The target was a DUF2190 family protein from an uncultured Desulfovibrio sp.

Target sequence: MQNFVREGRCIDYTPTADVLGGDIVVFPGMIAIASTDIPAGETGACEVNGVYELPKAAEAIAQGTRVYISETVDNNVTTHTATATAGPIYAGIAWETAAQDDAVVEVKINFGAPVAAKAGA

Starting nanobody, numbered sequentially along the chain: QVQLVESGGGSVQPGESLRLSCQASGRSVRFLIAAWYRQAPGKQRELVARILNVENIYYGDSAWGRFTISRDNTRNTVYLQMTSLNVEDTAVYYCNGIGYENPGSRKMTSYWGRGTQVTVSS

In silico complex, binder last:
């Protein structure tokens, strides 16, 4: 394979503020999950595929639904919330149905497409 | 070792208000999600309210319109303001926090308090 470079399961990330293992990291076109704690200014690995539990909005999300990340700033703290409401940050596909009162949703991250094309437009 | 400690429970008359607090003690853990549950005698534990952030709050049917959940992330504290209390609100109220236990963990861990008694009686 003349153009193969590597598997691409992880991406290196150098944060400007401390990142804890398990945190959602937002890139321009995808998300990642920090593999370990990454101190500000240091480089660490982030996972870009797989199924992860993400904190979710107070809504039911059916299996196979497109999941996005909304960002909320409150008292200078930014939090990331998985939601079925479309927005600029795509997370992936819900891998299991999550009820409205469930705290988390399982998402296959960066899988699928961020907006469904309508048939016969 | 992480422990959640509830406070603010007690006995009140119907129509009165109470404010419950929950604070983590011991090892510092950043909770992504916080909640209040309650369990009345002879009933199953039920979700009262859950908060991720100010834009993502869930209220159970029994709490809707009467209770308000909030959190102060700078103090790692979650609150439940209960108003218009009635006898059916008598229960043990439990604080629940969900976060990552270990660095690199992809599984969230649920932590529970010991509970605080709320009694509403004439």
């Amino acid at each position: 394979m003349q153009n193969f470079v590597r598997e691409g399961r992880c991406i290196d990330y150098t944060p400007t503020a401390d990142v804890l293992g398990g945190d959602i990291v937002v890139f321009p076109g995808m998300i990642a999950i920090a593999s370990t704690d990454i101190p500000a200014g240091e480089t660490g690995a982030c996972e870009v595929n797989g199924v992860y539990e993400l904190p979710k909005a107070a809504e039911a999300i059916a299996q196979g639904t497109r999941v996005y990340i909304s960002e909320t700033v409150d008292n200078n703290v930014t939090t990331h919330t998985a939601t079925a409401t479309a927005g600029p940050i795509y997370a992936g596909i819900a891998w299991e149905t999550a009820a409205q009162d469930d705290a988390v949703v399982e998402v296959k991250i960066n899988f699928g497409a961020p907006v469904a094309a309508k048939a016969g437009a | 070792q992480v422990q959640l400690v509830e406070s603010g429970g007690g006995s009140v008359q119907p129509g009165e208000s109470l404010r419950l607090s929950c604070q983590a003690s011991g090892r510092s853990v950043r909770f992504l999600i916080a909640a209040w549950y309650r369990q009345a005698p002879g009933k199953q534990r039920e979700l009262v309210a859950r908060i991720l952030n100010v834009e993502n709050i869930y209220y159970g049917d029994s709490a809707w319109g009467r209770f308000t959940i909030s959190r102060d992330n700078t103090r790692n504290t979650v609150y439940l303001q209960m108003t218009s209390l009635n006898v059916e609100d008598t229960a043990v109220y439990y604080c629940n926090g969900i976060g990552y236990e270990n660095p690199g963990s992809r599984k969230m861990t649920s932590y529970w308090g010991r509970g605080t008694q709320v009694t509403v009686s004439s």

All structures and effects described here were predicted by a model, and none was measured experimentally.

## Mutant 1: N53D

In CDR2 of the binder, N53 lay against target T72 and hydrogen-bonded to T79 and T81. N53D amounted to a predicted downgrade to binding, and the mutant could not be placed reliably on the target. Aspartate keeps the shape of asparagine but adds a charge and cannot donate hydrogen bonds, which may have suited these threonines poorly.

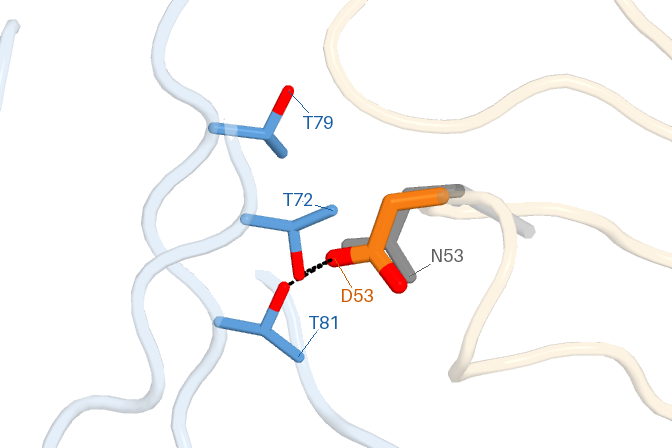
N53D is shown beside target T72, T79 and T81, with the old side chain in gray, the new one in orange and target residues in blue. Only one of the repeated predictions is pictured each time, with dashes for its possible hydrogen bonds; the text follows the consensus of the predictions, so the two can differ.

## Mutant 2: N53Y

N53Y put an aromatic ring in place of the same threonine-bound amide. It seemed to diminish predicted affinity, leaving the binding mode uncertain. Tyrosine was probably too large to reproduce the short-range hydrogen bonds of asparagine.

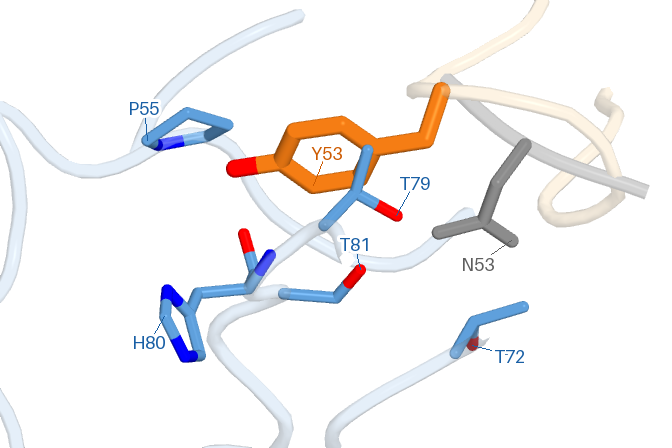
N53Y is overlaid on the earlier design's pose, near target P55, T72, T79 and T81.

## Mutant 3: M108V

Binder M108, in CDR3, contacted target L54, P55 and V104, while its backbone hydrogen-bonded to E53. The model indicated that M108V weakened the interface, and no dependable complex emerged. Short, branched valine may have lacked the reach and flexibility to cover this nonpolar patch.

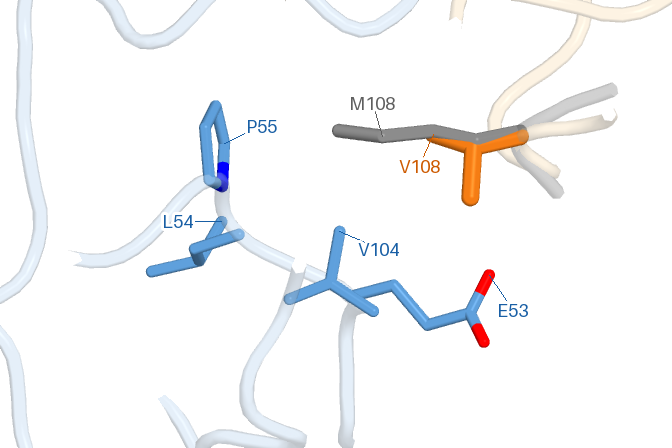
M108V is shown with target E53, L54, P55 and V104.

## Mutant 4: R50G

Binder R50, in CDR2, hydrogen-bonded to the backbone of target D101 and rested on A103. R50G registered as a downgrade to computed binding, with no well-defined orientation. Removing the side chain probably left a gap against this target loop.

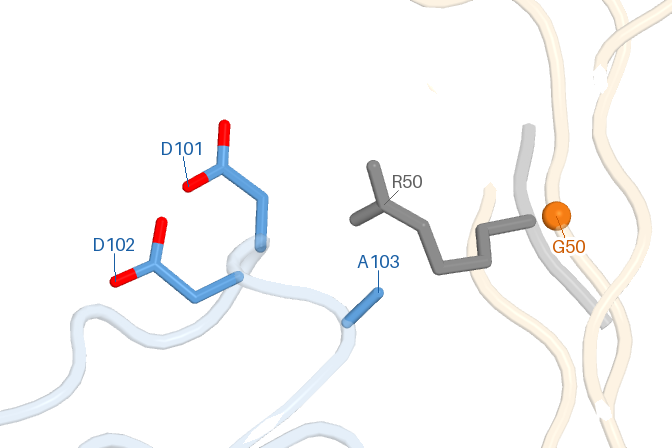
R50G is shown with target D101, D102 and A103.

## Mutant 5: N56D

Binder N56, also in CDR2, touched target A57 and T81 and hydrogen-bonded to the latter. N56D appeared to lower expected affinity, and its placement was unreliable. As at binder position 53, a neutral amide seemed to suit the threonine surface better than a carboxylate.

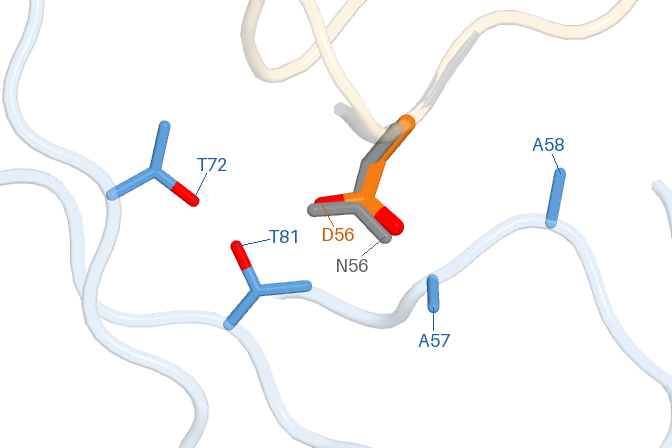
N56D is shown with target A57, A58, T72 and T81.

## Mutant 6: I98M

Binder I98, in CDR3, only grazed target A103. According to the model, I98M greatly strengthened the interface, and the mutant became the working design. M98 packed against A103, and binder K107 gained a contact with target E53. The longer, unbranched side chain probably closed a gap that isoleucine had left.

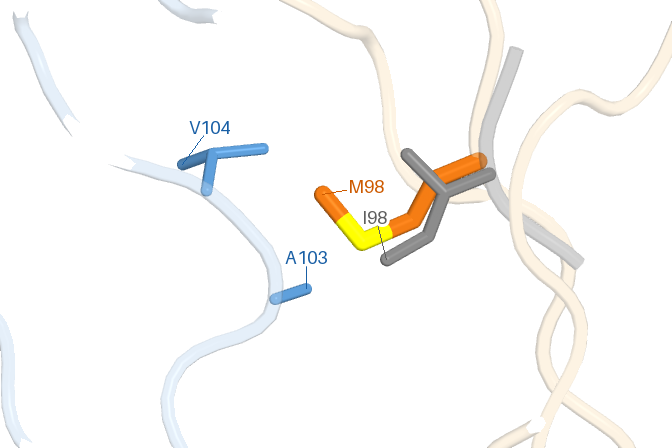
I98M is shown with target A103 and V104.

## Mutant 7: I33H

Binder I33, in CDR1, sat against target P55 and A103. I33H was a large predicted downgrade to binding and gave no trustworthy arrangement of the two chains. A flat, polar ring was probably a poor replacement for an aliphatic side chain between these nonpolar residues.

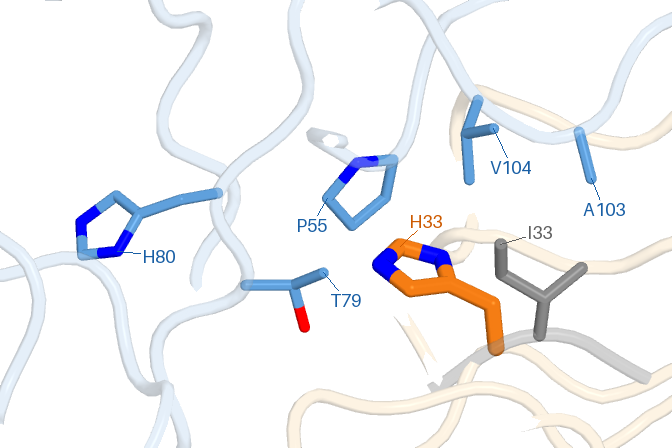
I33H is shown with target P55, A103, V104 and neighboring residues.

## Mutant 8: I57Q

Binder I57, in CDR2, made only marginal contact with target A58. I57Q seemed to leave predicted affinity essentially intact and was not carried forward. Glutamine likewise just brushed A58, suggesting that this side chain contributed little to the interface.

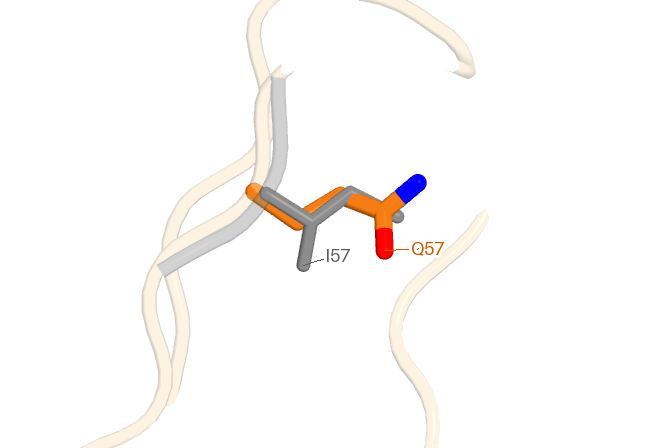
I57Q is shown with no target residue close enough to be drawn.

## Mutant 9: Y100R

In the working design, Y100 of CDR3 lay on target G22 and hydrogen-bonded to the backbone of E53. The model indicated that Y100R strengthened the interface, and the substitution joined I98M in the working design. R100 stayed against G22 and hydrogen-bonded to the backbones of both G22 and E53. Binder L32 also regained a contact with target P55, and binder P103 met target G21. With its flexible chain and several donors, arginine may have bridged the two backbone segments better than a single hydroxyl could.

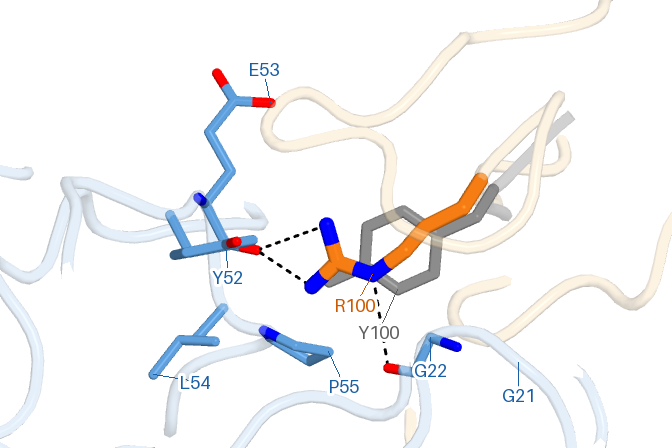
Y100R is shown with target G21, G22, Y52, E53, L54 and P55.

## Mutant 10: R30S/R50N/N53T

Binder R30, in CDR1, touched target L20 and formed a salt bridge with D23. Binder R50 contacted target D101 and A103, and N53 engaged the three threonines. R30S/R50N/N53T represented a severe downgrade to modelled binding, without a credible docked structure. Shortening both arginines and replacing the amide could have disrupted several polar contacts, but the individual effects could not be separated.

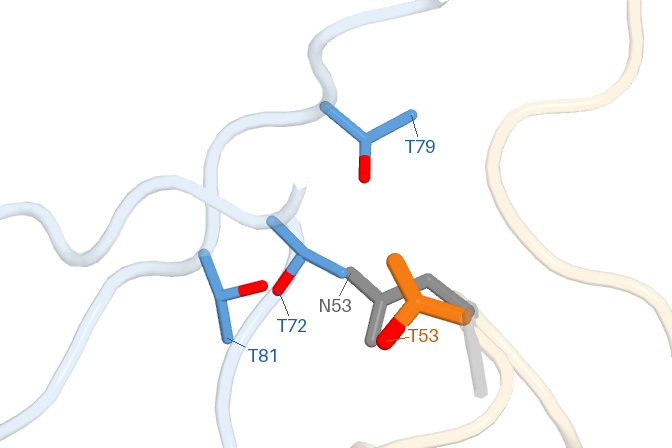
The N53T substitution is overlaid on the earlier design's pose, beside target T72, T79 and T81.

## Mutant 11: E55G/R100Y/P103A

Binder E55, in CDR2, both packed against and hydrogen-bonded to target T72. Binder R100 bridged target G22 and E53, and P103 touched G21. E55G/R100Y/P103A seemed to diminish predicted affinity sharply, and the complex was poorly defined. The mutant removed the glutamate side chain, reversed an earlier gain and probably loosened CDR3, so no single cause could be assigned from this result.

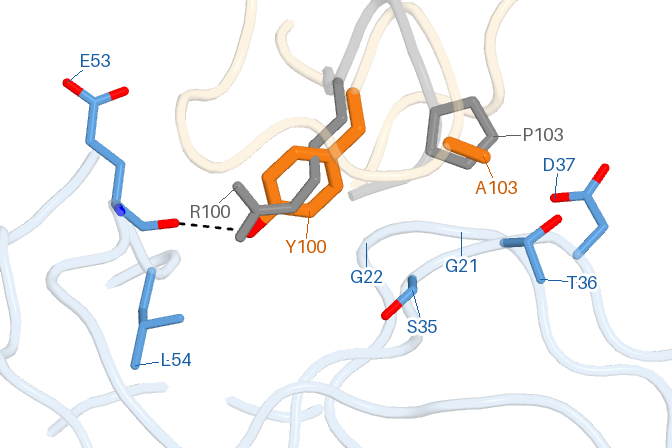
R100Y and P103A are shown with target G21, G22, E53, L54 and nearby residues.

## Mutant 12: R30T/Y58K/R100L

Binder Y58, in CDR2, covered target A58, Q100 and D101, while R30 paired with target D23 and R100 bonded to the target backbone. In the model, R30T/Y58K/R100L greatly weakened the interface. The binder shifted, T30 made no consistent contact, and binder P103 left target G21. L100 still touched G22 but could not form the side-chain hydrogen bonds. K58 gained a salt bridge with D101, which apparently did not offset the combined loss of aromatic packing and arginine contacts.

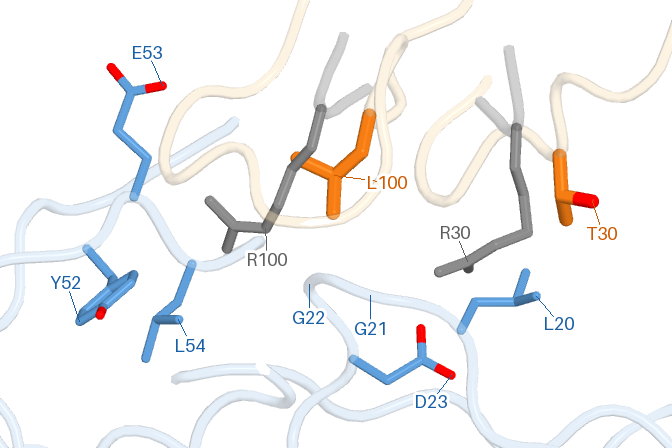
R100L and R30T are shown with target L20, G21, G22, D23, Y52, E53 and L54.

## Mutant 13: E55G

E55G alone removed the binder side chain that packed against and hydrogen-bonded to target T72. It was a major downgrade to expected binding, and the model found no convincing placement. This substitution was therefore sufficient for a loss like that of mutant 11. The missing T72 contact, added loop flexibility or both may have been responsible.

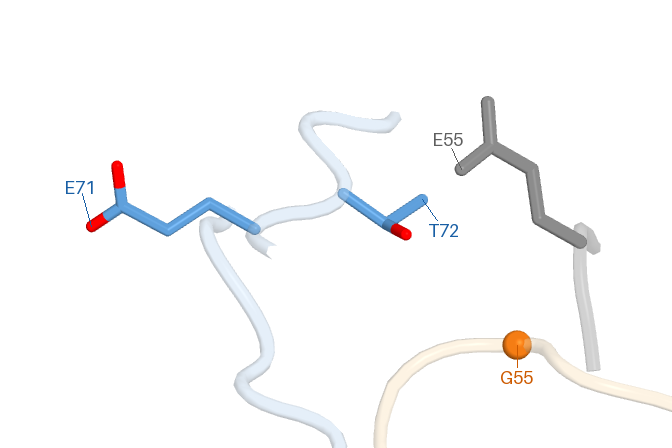
E55G is overlaid on the earlier design's pose, beside target E71 and T72.

## Mutant 14: I33Y/N53G/P103N

Binder I33 contacted target P55 and A103, N53 engaged T72, T79 and T81, and binder P103 touched target G21. I33Y/N53G/P103N appeared to reduce computed affinity substantially and left the orientation unresolved. Crowding at position 33 and lost hydrogen bonds at position 53 were plausible causes, although none of these substitutions was examined alone.

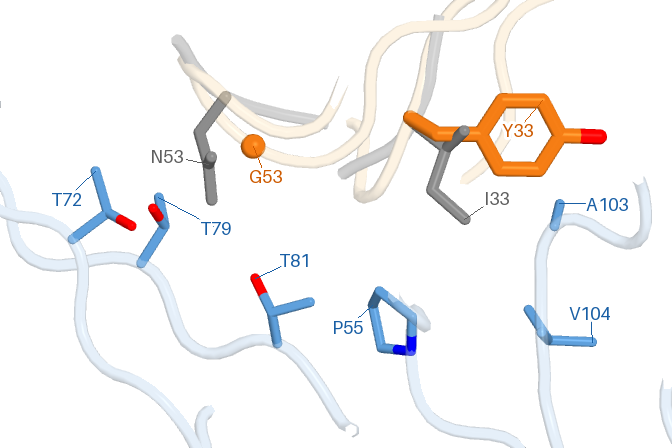
I33Y and N53G are overlaid on the earlier design's pose, with target P55, T72, T79, T81, A103 and V104.

## Mutant 15: R50H/L52I/R106K

Binder R50 bonded to the target D101 backbone and touched A103, and binder L52, in CDR2, lay against target P55 and T81. R106, in CDR3, rested on target Y52 and shared a backbone-to-backbone hydrogen bond with E53. The model indicated that R50H/L52I/R106K strengthened the interface, and all three substitutions entered the working design.

H50 packed against target D101 and A103 without the hydrogen bond, I52 kept P55 and exchanged T81 for K56, and K106 preserved both of the arginine's contacts. Binder M108 regained target L54, whereas M98 lost its packing on A103. A better overall fit was possible, but these contacts did not clearly explain the gain or single out one substitution.

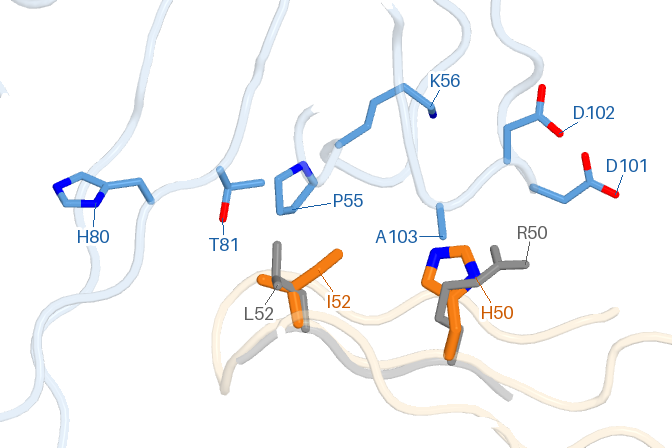
L52I and R50H are shown with target P55, K56, T81, D101, A103 and neighboring residues.

## Mutant 16: M108Y

Binder M108 now packed across target E53, L54, P55 and V104 and retained its backbone hydrogen bond to E53. M108Y amounted to a large predicted downgrade to binding, yielded no reliable complex and was not retained. Since both smaller valine and bulkier tyrosine fared worse, this patch probably needed the length and pliability of methionine.

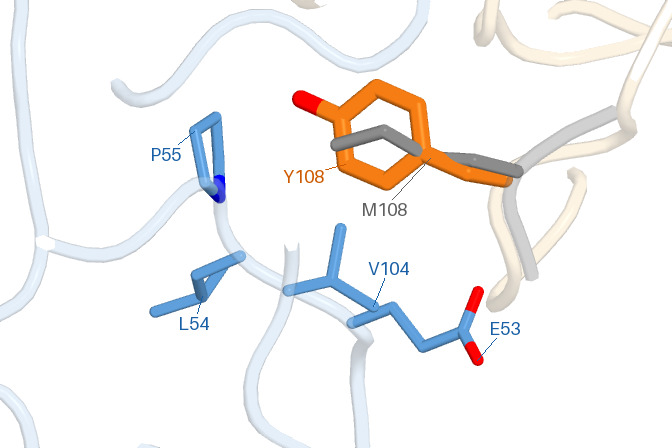
M108Y is shown with target E53, L54, P55 and V104.

## Final design and target preferences

The best design was mutant 15, which carried R50H/L52I/I98M/Y100R/R106K. It had a confidently modelled interface and was predicted to bind far better than the starting nanobody.

Final sequence: QVQLVESGGGSVQPGESLRLSCQASGRSVRFLIAAWYRQAPGKQRELVAHIINVENIYYGDSAWGRFTISRDNTRNTVYLQMTSLNVEDTAVYYCNGMGRENPGSKKMTSYWGRGTQVTVSS

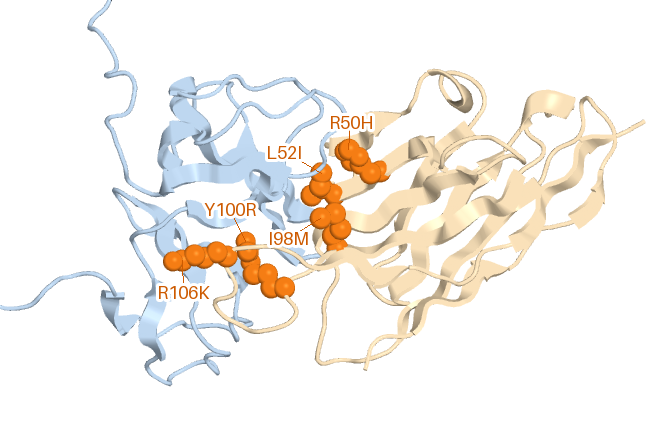
The final complex is shown with the target in pale blue, the binder in pale orange and the side chains that differ from the start as orange spheres.

The predictions favored aliphatic side chains over the nonpolar patch formed by target L54, P55, A103 and V104, notably binder I33 and M108. Methionine was also strongly preferred to isoleucine at binder position 98, although its A103 contact did not persist. Around target T72, T79 and T81, the model favored neutral amides at binder positions 53 and 56 and glutamate at 55. Arginine at binder position 100 suited the exposed backbone of target G22 and E53.

Binder position 50 appeared to need a side chain large enough to pack against the target D101–A103 loop, but not necessarily a hydrogen bond. Binder R30 paired with target D23 and Y58 covered A58, Q100 and D101, though both were altered only in combinations. Isoleucine at binder position 52 and lysine at 106 were accepted as part of a triple substitution, and position 57 tolerated glutamine.

The predictions argued against aspartate at binder positions 53 and 56, glycine at 50 and 55, valine at 108, and rings at 33, 53 and 108.